# Fitting a helical minibinder to S-adenosylmethionine decarboxylase proenzyme

An exposed β-sheet that mixes greasy, aromatic and polar side chains poses an awkward chemical problem. A binder has to cover the nonpolar surface while offering partners to the polar groups it takes away from water. The site considered here, on S-adenosylmethionine decarboxylase proenzyme from Gammaproteobacteria, is such a surface, and the binder is a 64-residue pair of helices joined by a loop. Structures and outcomes alike are computed predictions, with no laboratory measurement behind them.

Target sequence: MAIQPLRLDPITVLGKQLVIELFDCVDQRFDDIQWIEESMLEAARQANATIITSAFHKFSPIGISGVVVIAESHLAIHTWPEYGYAAVDVFTCGDVLDGAQAVRVLSERLGSRRHLISSMDRGLGGHRLGLLSRSLAGNGPVDEDSPTLRWALGQGTGVA

Starting binder: SEKEDLERRLVDASMDVHSLGIEGYALDVDDPEGAKDFGAKYKEQEEAVKLIVSLMQQLKALEQ

The predicted pose of the binder on its target:
């Protein structure tokens, strides 16, 4: 038993987390709470999420926080209109949520010209529960293709 | 005021959710210490999300 080949325990992805930073958000409605709420709900729908409820709050003088509660998880956003920046978090349990669609929808509707996505799989690997793998994707500042991200993300058309 | 305090806490909790995700991404998943730290940050992140929902409910109640 101790001499057997390295045990290849099944890896089971129980969920995925996307940490999304949207830069250069130029849509004129970026500080409009209805627009942000509609955009987050559409991102959830296009990502194939089952929406349970949502809550959004507009700060004075500017800025919006919001949460969309989905089956077994959530999406969250906070905006800093003074910097054209939105921090977005997408948490899923299970394997059906299409995070690339969520990023595409938000980039298009908020007019983001540059983003960074950190993706993490969570679950069971070997004898531990936790982070199984991670990846980084983004529309890097130095890649002439990249600010609009050709690999399935919506293009804020002014990014080029 | 009570509204301003709730709003400050909401911003802090929102920043915590995002920052904890970034910190979790940076952990060395092949290191046992990194795996333990990830578990702790994940739990903190869950608590921050619960707090966000609670704060928004409180703000909604104030807006009447």
């Amino acid at each position: 038993m101790a001499i057997q080949p390295l045990r290849l325990d099944p890896i089971t992805v129980l969920g995925k987390q996307l940490v999304i930073e949207l830069f250069d958000c130029v849509d004129q409605r970026f500080d409009d709470i209805q627009w942000i709420e509609e955009s987050m709900l559409e991102a959830a729908r296009q990502a194939n999420a089952t929406i349970i409820t949502s809550a959004f709050h507009k700060f004075s003088p500017i800025g919006i926080s919001g949460v969309v509660v989905i089956a077994e998880s959530h999406l969250a956003i906070h905006t800093w209109p003074e910097y054209g920046y939105a921090a977005v978090d997408v948490f899923t349990c299970g394997d059906v949520l299409d995070g690339a669609q969520a990023v595409r929808v938000l980039s298009e509707r908020l007019g983001s010209r540059r983003h960074l996505i950190s993706s993490m799989d969570r679950g069971l690997g070997g004898h531990r529960l936790g982070l199984l793998s991670r990846s980084l994707a983004g529309n890097g500042p130095v890649d002439e293709d990249s600010p609009t991200l050709r690999w399935a993300l919506g293009q804020g058309t002014g990014v080029a | 005021s009570e509204k301003e305090d709730l709003e400050r806490r909401l911003v802090d909790a929102s920043m915590d959710v995002h920052s904890l995700g970034i910190e979790g991404y940076a952990l060395d998943v092949d290191d046992p210490e990194g795996a333990k730290d990830f578990g702790a940050k994940y739990k903190e992140q869950e608590e921050a999300v619960k707090l966000i929902v609670s704060l928004m409910q409180q703000l909604k109640a104030l807006e009447q």

All mutations are in the binder. Each mutant is built on, and compared with, the working design, meaning the best design up to that point.

## Helix 1 over the middle of the sheet

The predicted grip of the p.Val17Ala mutant on the target loosens. Binder Val17 rests against target Asp89 and Phe91, whereas the alanine mutant cannot be placed reliably on the target. A lone methyl group may be too small to fill this space, and valine stays.

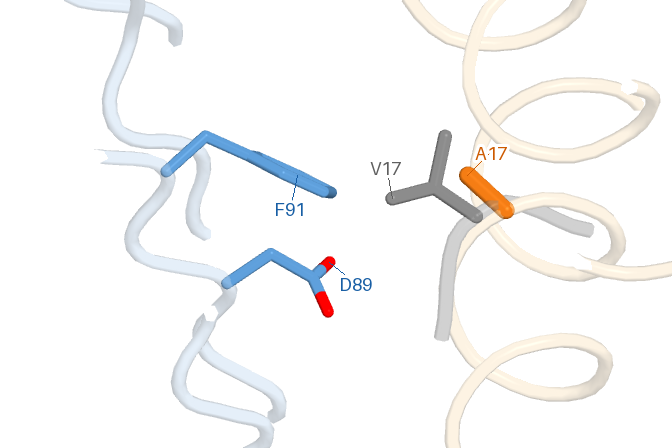
Close-up of p.Val17Ala, with the old side chain in gray, the new one in orange, and target Asp89 and Phe91 in blue. Here and below, any dashes link polar atoms that lie close in one sampled model; the text counts only contacts that most of the models share.

With p.Val17Met, the modeled hold of the binder on the target is essentially unchanged. Methionine reaches target Ala76 instead of Asp89 and Phe91, and binder His18 loses its hydrogen bond to target Tyr85. The position seems to tolerate a longer nonpolar side chain better than a shorter one, but the mutation is not kept.

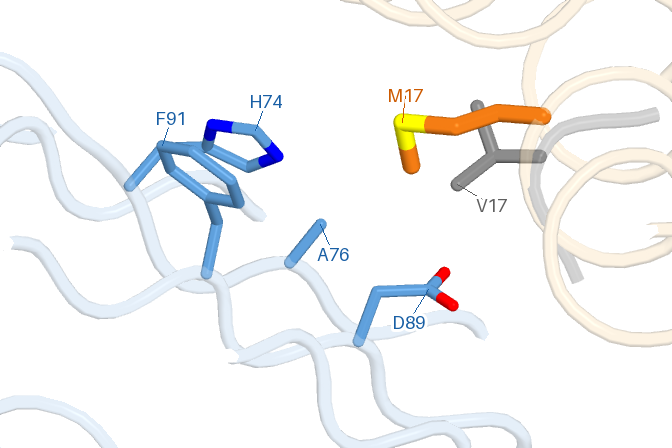
The p.Val17Met site with target His74, Ala76, Asp89 and Phe91.

The modeled complex suggests that p.Ser14Thr, versus the working design, does not appreciably change binding. Threonine touches target His78 just as serine does, as might be expected of another small hydroxyl-bearing residue. New contacts elsewhere, with target Ala152 and Phe91, bring no evident benefit, and serine remains.

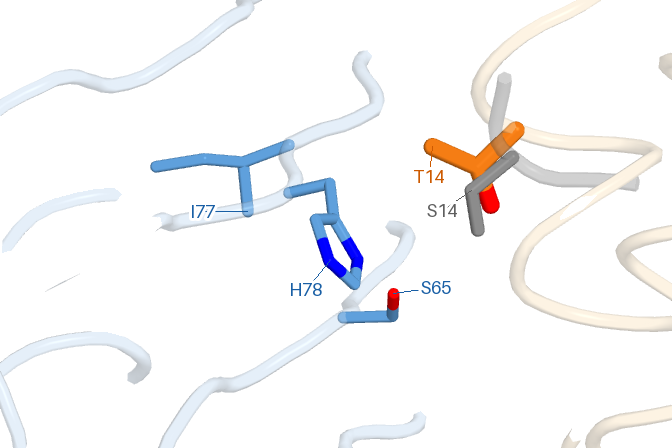
The p.Ser14Thr site with target Ser65, Ile77 and His78.

## The strand and loop around target His57

Put simply, p.Met56Ile is predicted to make this binder stick to the target far more tightly. Methionine lies against target Ala55, Ser65 and Gly66, while isoleucine follows the strand along Ala55, Phe56 and His57. Elsewhere, binder Ile22, Val29 and Tyr42 gain contacts with target Trp151, Arg134 and Phe91, respectively. The stiffer, branched side chain may seat helix 2 better against the sheet. This mutant becomes the working design.

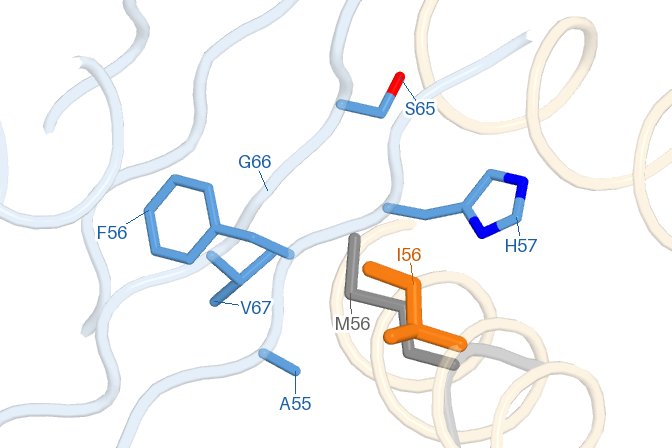
The p.Met56Ile site with target Ala55, Phe56, His57, Ser65, Gly66 and Val67.

The computed grip of the p.Val11Phe mutant neither tightens nor loosens. Phenylalanine keeps valine's contact with target Phe59 and adds His78, which binder Met15 now touches too. However, binder Ser14 and Val17 part from target His78 and Phe91, and binder His18 loses its hydrogen bond to target Tyr85. Gains and losses may cancel, and the working design stays as it is.

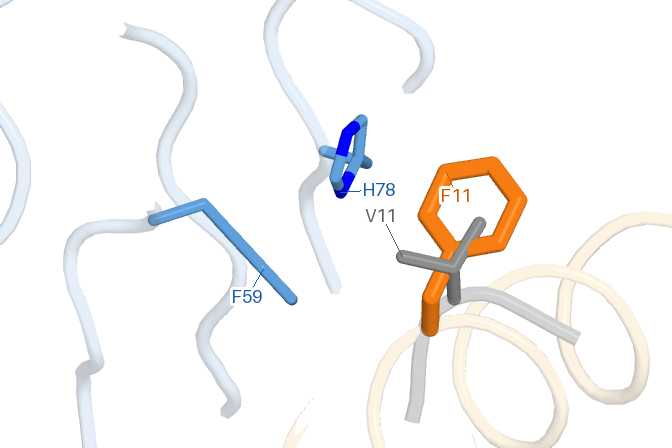
The p.Val11Phe site with target Phe59 and His78.

## Helix 1 and the connecting loop

With p.Val11Phe + p.Gly24Met + p.Tyr25Asn, the predicted hold of the binder on the target tightens. Binder Phe11 meets target Phe59, His78, Trp80 and Ala160, while binder Met24, like the glycine before it, only grazes the target. At binder position 25, tyrosine's broad contact with target Ser118, Met120 and Arg134 to Leu136 gives way to asparagine's hydrogen bonds with target Gln17 and Ser118. The Met120 contact and a backbone hydrogen bond to Arg134 persist.

A short amide is well suited to polar groups along a strand. Since p.Val11Phe alone is neutral, the gain probably needs at least one of the other mutations, but their shares cannot be separated. All three are carried forward.

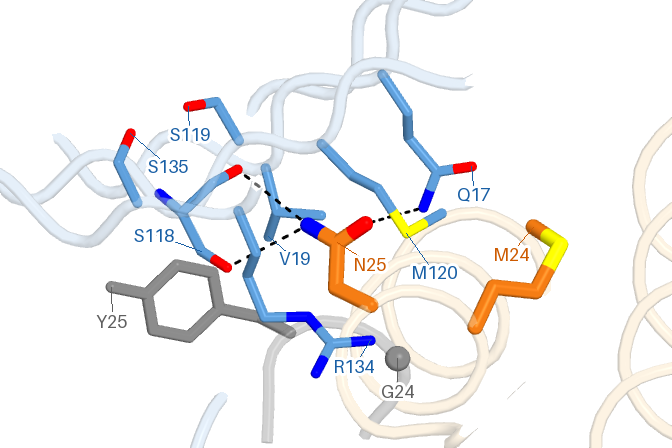
The p.Gly24Met + p.Tyr25Asn sites with target residues including Gln17, Ser118, Met120 and Arg134.

The modeled complex suggests that p.Ala26Leu leaves binding about where the working design has it. Alanine only brushes target Arg134, whereas leucine leans on target Trp151. Binder Phe38 meanwhile loses touch with target Met120, which may offset the added nonpolar contact. Alanine is retained.

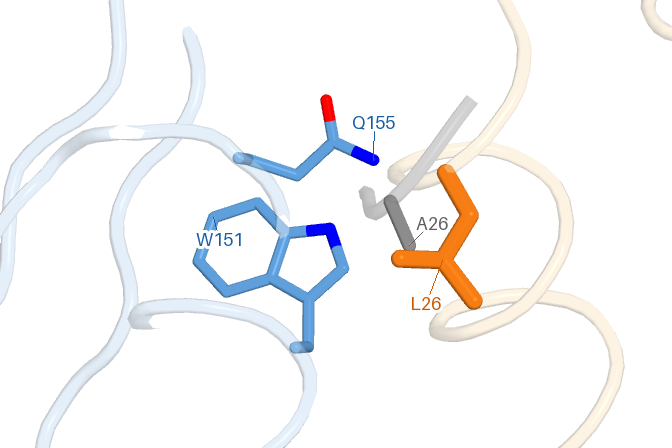
The p.Ala26Leu site with target Trp151 and Gln155.

Put simply, p.Asp16Arg is expected to leave this binder sticking much as before. Neither side chain makes a lasting contact with the target, which probably explains why even a charge reversal matters so little. The mutation is set aside.

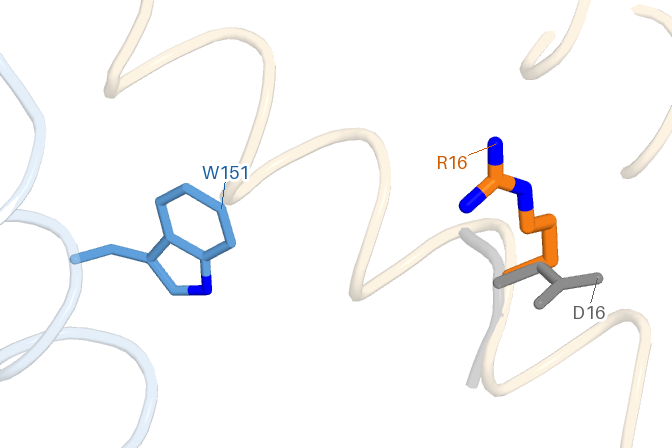
The p.Asp16Arg site with target Trp151.

The predicted grip of the p.Asn25Trp + p.Ile56His + p.Leu59His mutant loosens sharply. Binder Trp25 spreads across target Ser118 to Met120, Arg134 and Ala152 and bonds to the Ser119 backbone, but gives up asparagine's hydrogen bonds to Gln17 and Ser118. Binder His56 keeps target Ala55 and bonds to the Phe56 backbone while losing His57, which binder His59 still touches. Binder Glu7 also loses its hydrogen bond to target His57. Polar rings may fit poorly where aliphatic side chains cover this strand, though no single mutation can be blamed. None is kept.

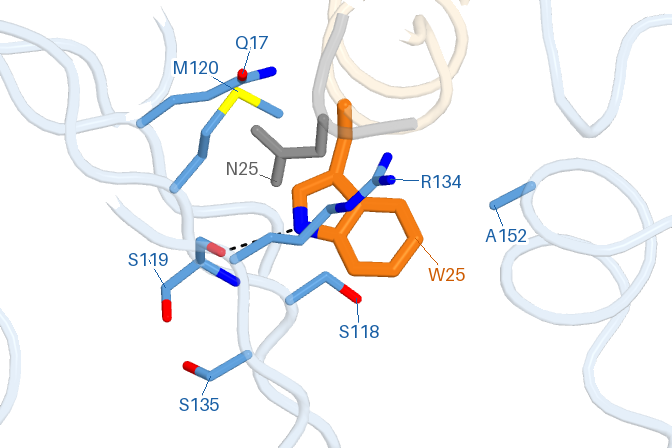
The p.Asn25Trp site with target residues including Gln17, Ser118, Ser119, Met120, Arg134 and Ala152.

With p.Val29Ile, the computed hold on the target is about the same. This loop residue extends its reach from target Leu131 to include Arg122 and Gly130. Binder Phe38 trades target Met120 for Phe91, and binder Ile22 leaves target Val19. The extra carbon seems merely to redistribute contact, so valine stays.

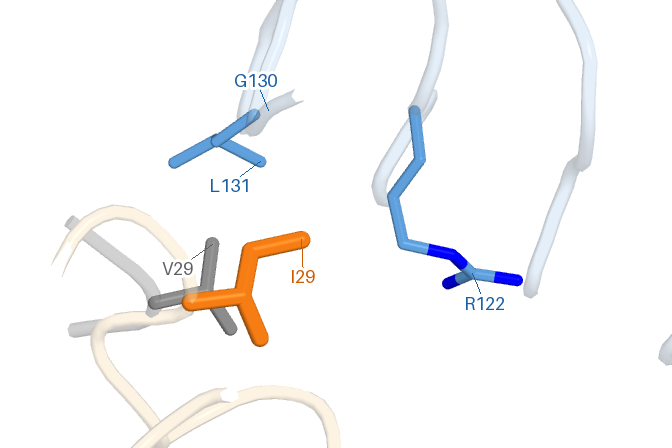
The p.Val29Ile site with target Arg122, Gly130 and Leu131.

## Helix 2 beside target Leu14 and Phe91

The modeled complex suggests that p.Gly39Arg, versus the working design, tightens binding to the target. Glycine has no consistent partner, whereas arginine lies against target Leu14 and forms no salt bridge. Binder Met24 now meets target Phe91, and binder Asn25 shifts its hydrogen bond with target Gln17 to that residue's backbone while losing its backbone bond to target Arg134. Arginine's aliphatic stem may supply useful nonpolar surface, and replacing glycine may also steady the helix. The mutation joins the working design.

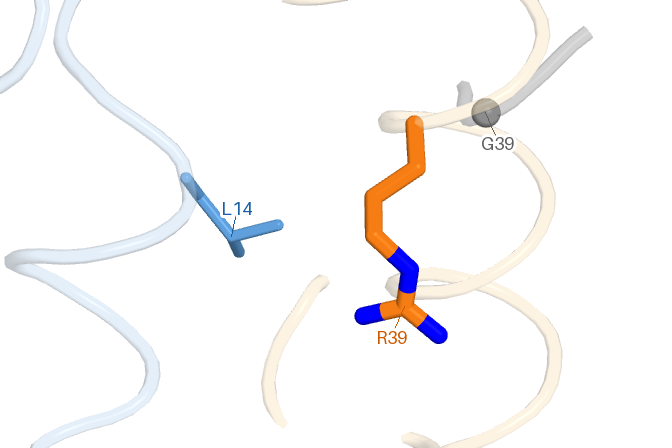
The p.Gly39Arg site with target Leu14.

Put simply, p.Met24His + p.Phe38Ile + p.Tyr42Leu is predicted to make this binder stick far less tightly. Binder residue 24 moves from target Phe91 to Arg122, and binder residue 38 leaves target Leu14 and Phe91 for Leu129 and Gly130. Binder Leu42 still touches target Phe91 but cannot make tyrosine's hydrogen bond to the target Glu72 backbone. The binder shifts, and its Glu46 loses a hydrogen bond to target His74. Together the mutations appear to dismantle a nonpolar cluster, and they are dropped.

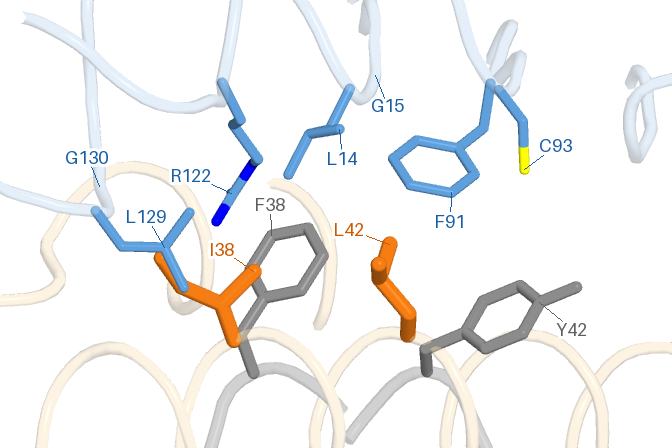
The p.Phe38Ile + p.Tyr42Leu sites with target residues including Leu14, Phe91, Arg122, Leu129 and Gly130.

## The two ends of the interface

The modeled grip of the p.Glu7Thr mutant loosens greatly. Glutamate hydrogen-bonds to target His57 and lies along both His57 and Phe59, while threonine retains only Phe59. The binder changes position, its Phe11 loses target Trp80, and its Asn25 loses the bond to the target Gln17 backbone. Threonine is probably too short to replace a polar link that helps align the whole helix. Glutamate stays.

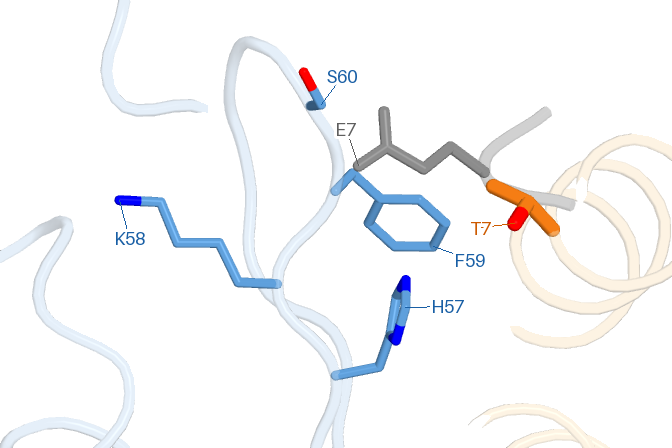
The p.Glu7Thr site with target His57, Lys58, Phe59 and Ser60.

With p.Phe38Ile, the predicted hold of the binder on the target loosens. Phenylalanine contacts target Leu14 and Phe91, but isoleucine only skims Arg122 and Leu131 in a shifted complex. Binder Met24 also loses target Phe91, and binder Asn25 turns toward target Arg134 and Trp151. Nonpolar character alone seems insufficient without the ring's reach and shape, so phenylalanine remains. The loss is smaller than when p.Met24His + p.Tyr42Leu accompany this mutation, suggesting that one or both add damage.

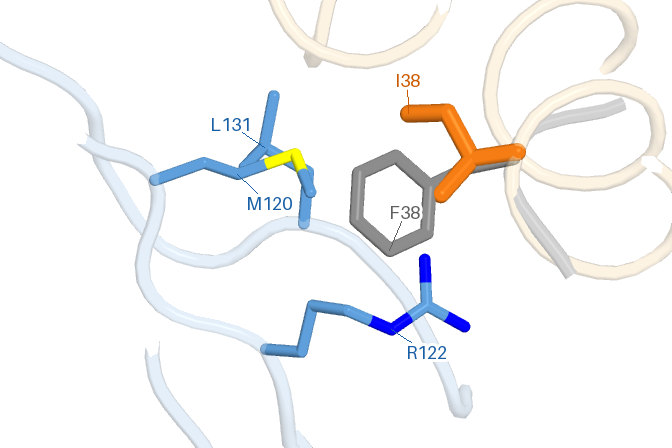
The p.Phe38Ile site, with the old binder laid onto the new pose, beside target Met120, Arg122 and Leu131.

The modeled complex suggests that p.Asn25Ala + p.Phe38Met + p.Gln45Arg binds far more loosely than the working design. Binder Ala25 touches target Met120 but cannot reproduce asparagine's hydrogen bonds to the Gln17 and Ser118 backbones. Binder Met38 meets target Arg122 in place of Leu14 and Phe91. Binder Arg45 lies against target His74 and Phe91 without glutamine's hydrogen bond to Gln17, and the binder as a whole moves. Any of these losses could contribute, and the mutant is discarded.

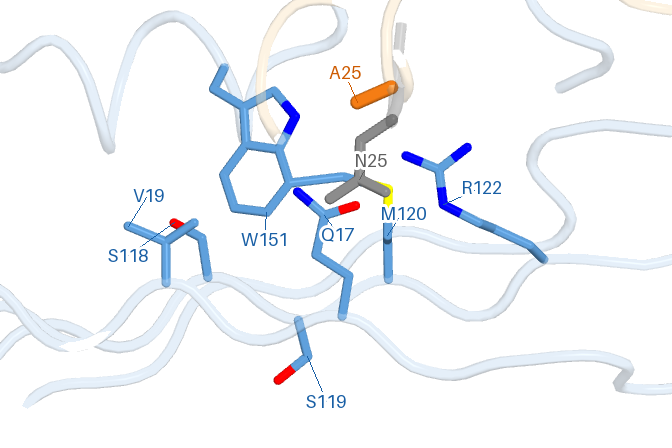
The p.Asn25Ala site with target residues including Gln17, Ser118, Ser119 and Met120.

## Around target Asp89

Put simply, p.His18Tyr is predicted to make this binder stick about as tightly as before. Histidine hydrogen-bonds to target Asp89 and touches Ala87 and Trp151. Tyrosine instead bonds to the backbone at target Ala76, Ile77, His78 and Ala87. Binder Gln45 switches its hydrogen bond from target Gln17 to Asp89, and binder Asn25 loses its bond to the target Gln17 backbone. The new bonds may only compensate for the old, and histidine is retained.

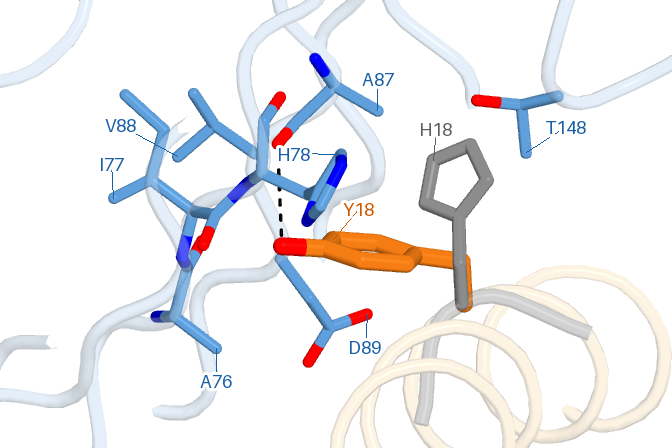
The p.His18Tyr site with target Ala76, Ile77, His78, Ala87, Val88, Asp89 and Thr148.

The computed grip of the p.His18Arg mutant neither tightens nor loosens. Arginine replaces histidine's hydrogen bond to target Asp89 with a salt bridge and bonds to the backbones of target Ile20 and Val88, but no longer touches Trp151. The cost of removing water from a flexible, charged side chain may absorb the benefit. Histidine again stays.

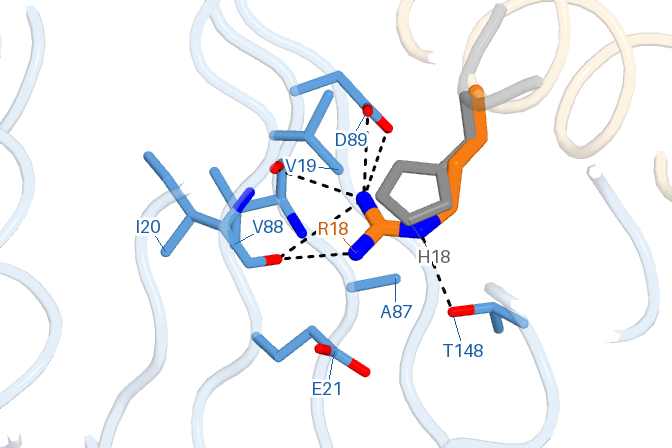
The p.His18Arg site with target residues including Ile20, Ala87, Val88 and Asp89.

## The loop and the length of helix 2

With p.Val29Tyr + p.Val49Gln + p.Lys60Phe, the predicted hold on the target loosens greatly. Binder Val29 nestles among target Leu14, Met120 and Arg122, whereas tyrosine reaches only Gly130. Binder Gln49 hydrogen-bonds to target His74 and touches Phe91, but loses valine's contact with Val67. Binder Lys60 just brushes target Phe56, and its replacement finds no stable partner. The binder shifts, perhaps because of bulk in the loop or polarity over the sheet, although the causes are not separated. The mutations are not adopted.

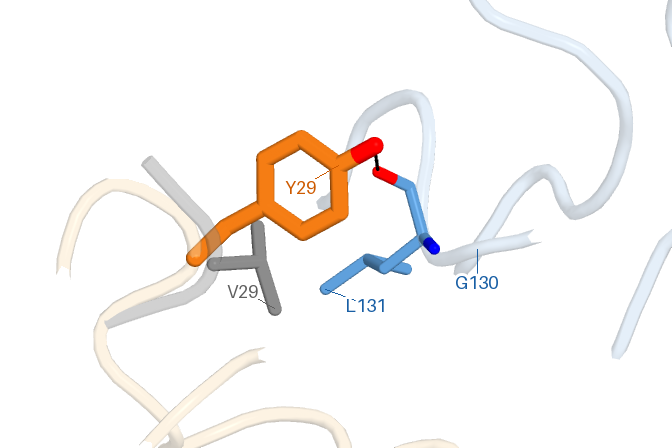
The p.Val29Tyr site, with the old binder laid onto the new pose, beside target Gly130 and Leu131.

## The whole interface

The best design overall carries p.Val11Phe + p.Gly24Met + p.Tyr25Asn + p.Gly39Arg + p.Met56Ile. Its interface is modeled with confidence, and its predicted binding is far better than that of the starting binder.

Final binder: SEKEDLERRLFDASMDVHSLGIEMNALDVDDPEGAKDFRAKYKEQEEAVKLIVSLIQQLKALEQ

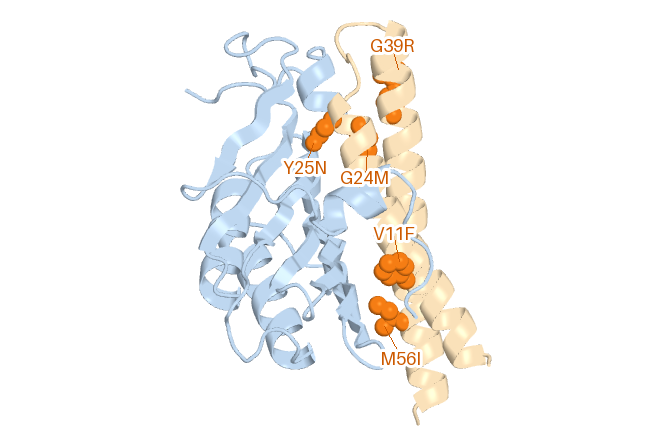
The final complex, with the target in pale blue, the binder in pale orange, and side chains that differ from the start as orange spheres.

The predictions favor a binder secured at both ends of the sheet. Near target Ala55 to Phe59, they favor isoleucine at binder position 56 and a glutamate at position 7 that reaches target His57, with binder Leu10, Phe11 and Leu59 covering the nearby surface. At the other end, they favor an aromatic ring at binder position 38 against target Leu14 and Phe91, and arginine over glycine at binder position 39. Binder Met24 and the hydrogen-bonding Asn25 belong to a favored combination, though neither is tested alone.

Between the ends, binder position 17 appears to need a nonpolar side chain larger than alanine, while position 18 accepts histidine, tyrosine or arginine. The predictions argue against shortening binder Glu7, replacing Phe38 with isoleucine and, on the weaker evidence of combined mutations, putting polar residues at binder positions 49, 56 and 59 or large rings at 25 and 29. Added contacts often bring no predicted gain, particularly when they displace existing ones.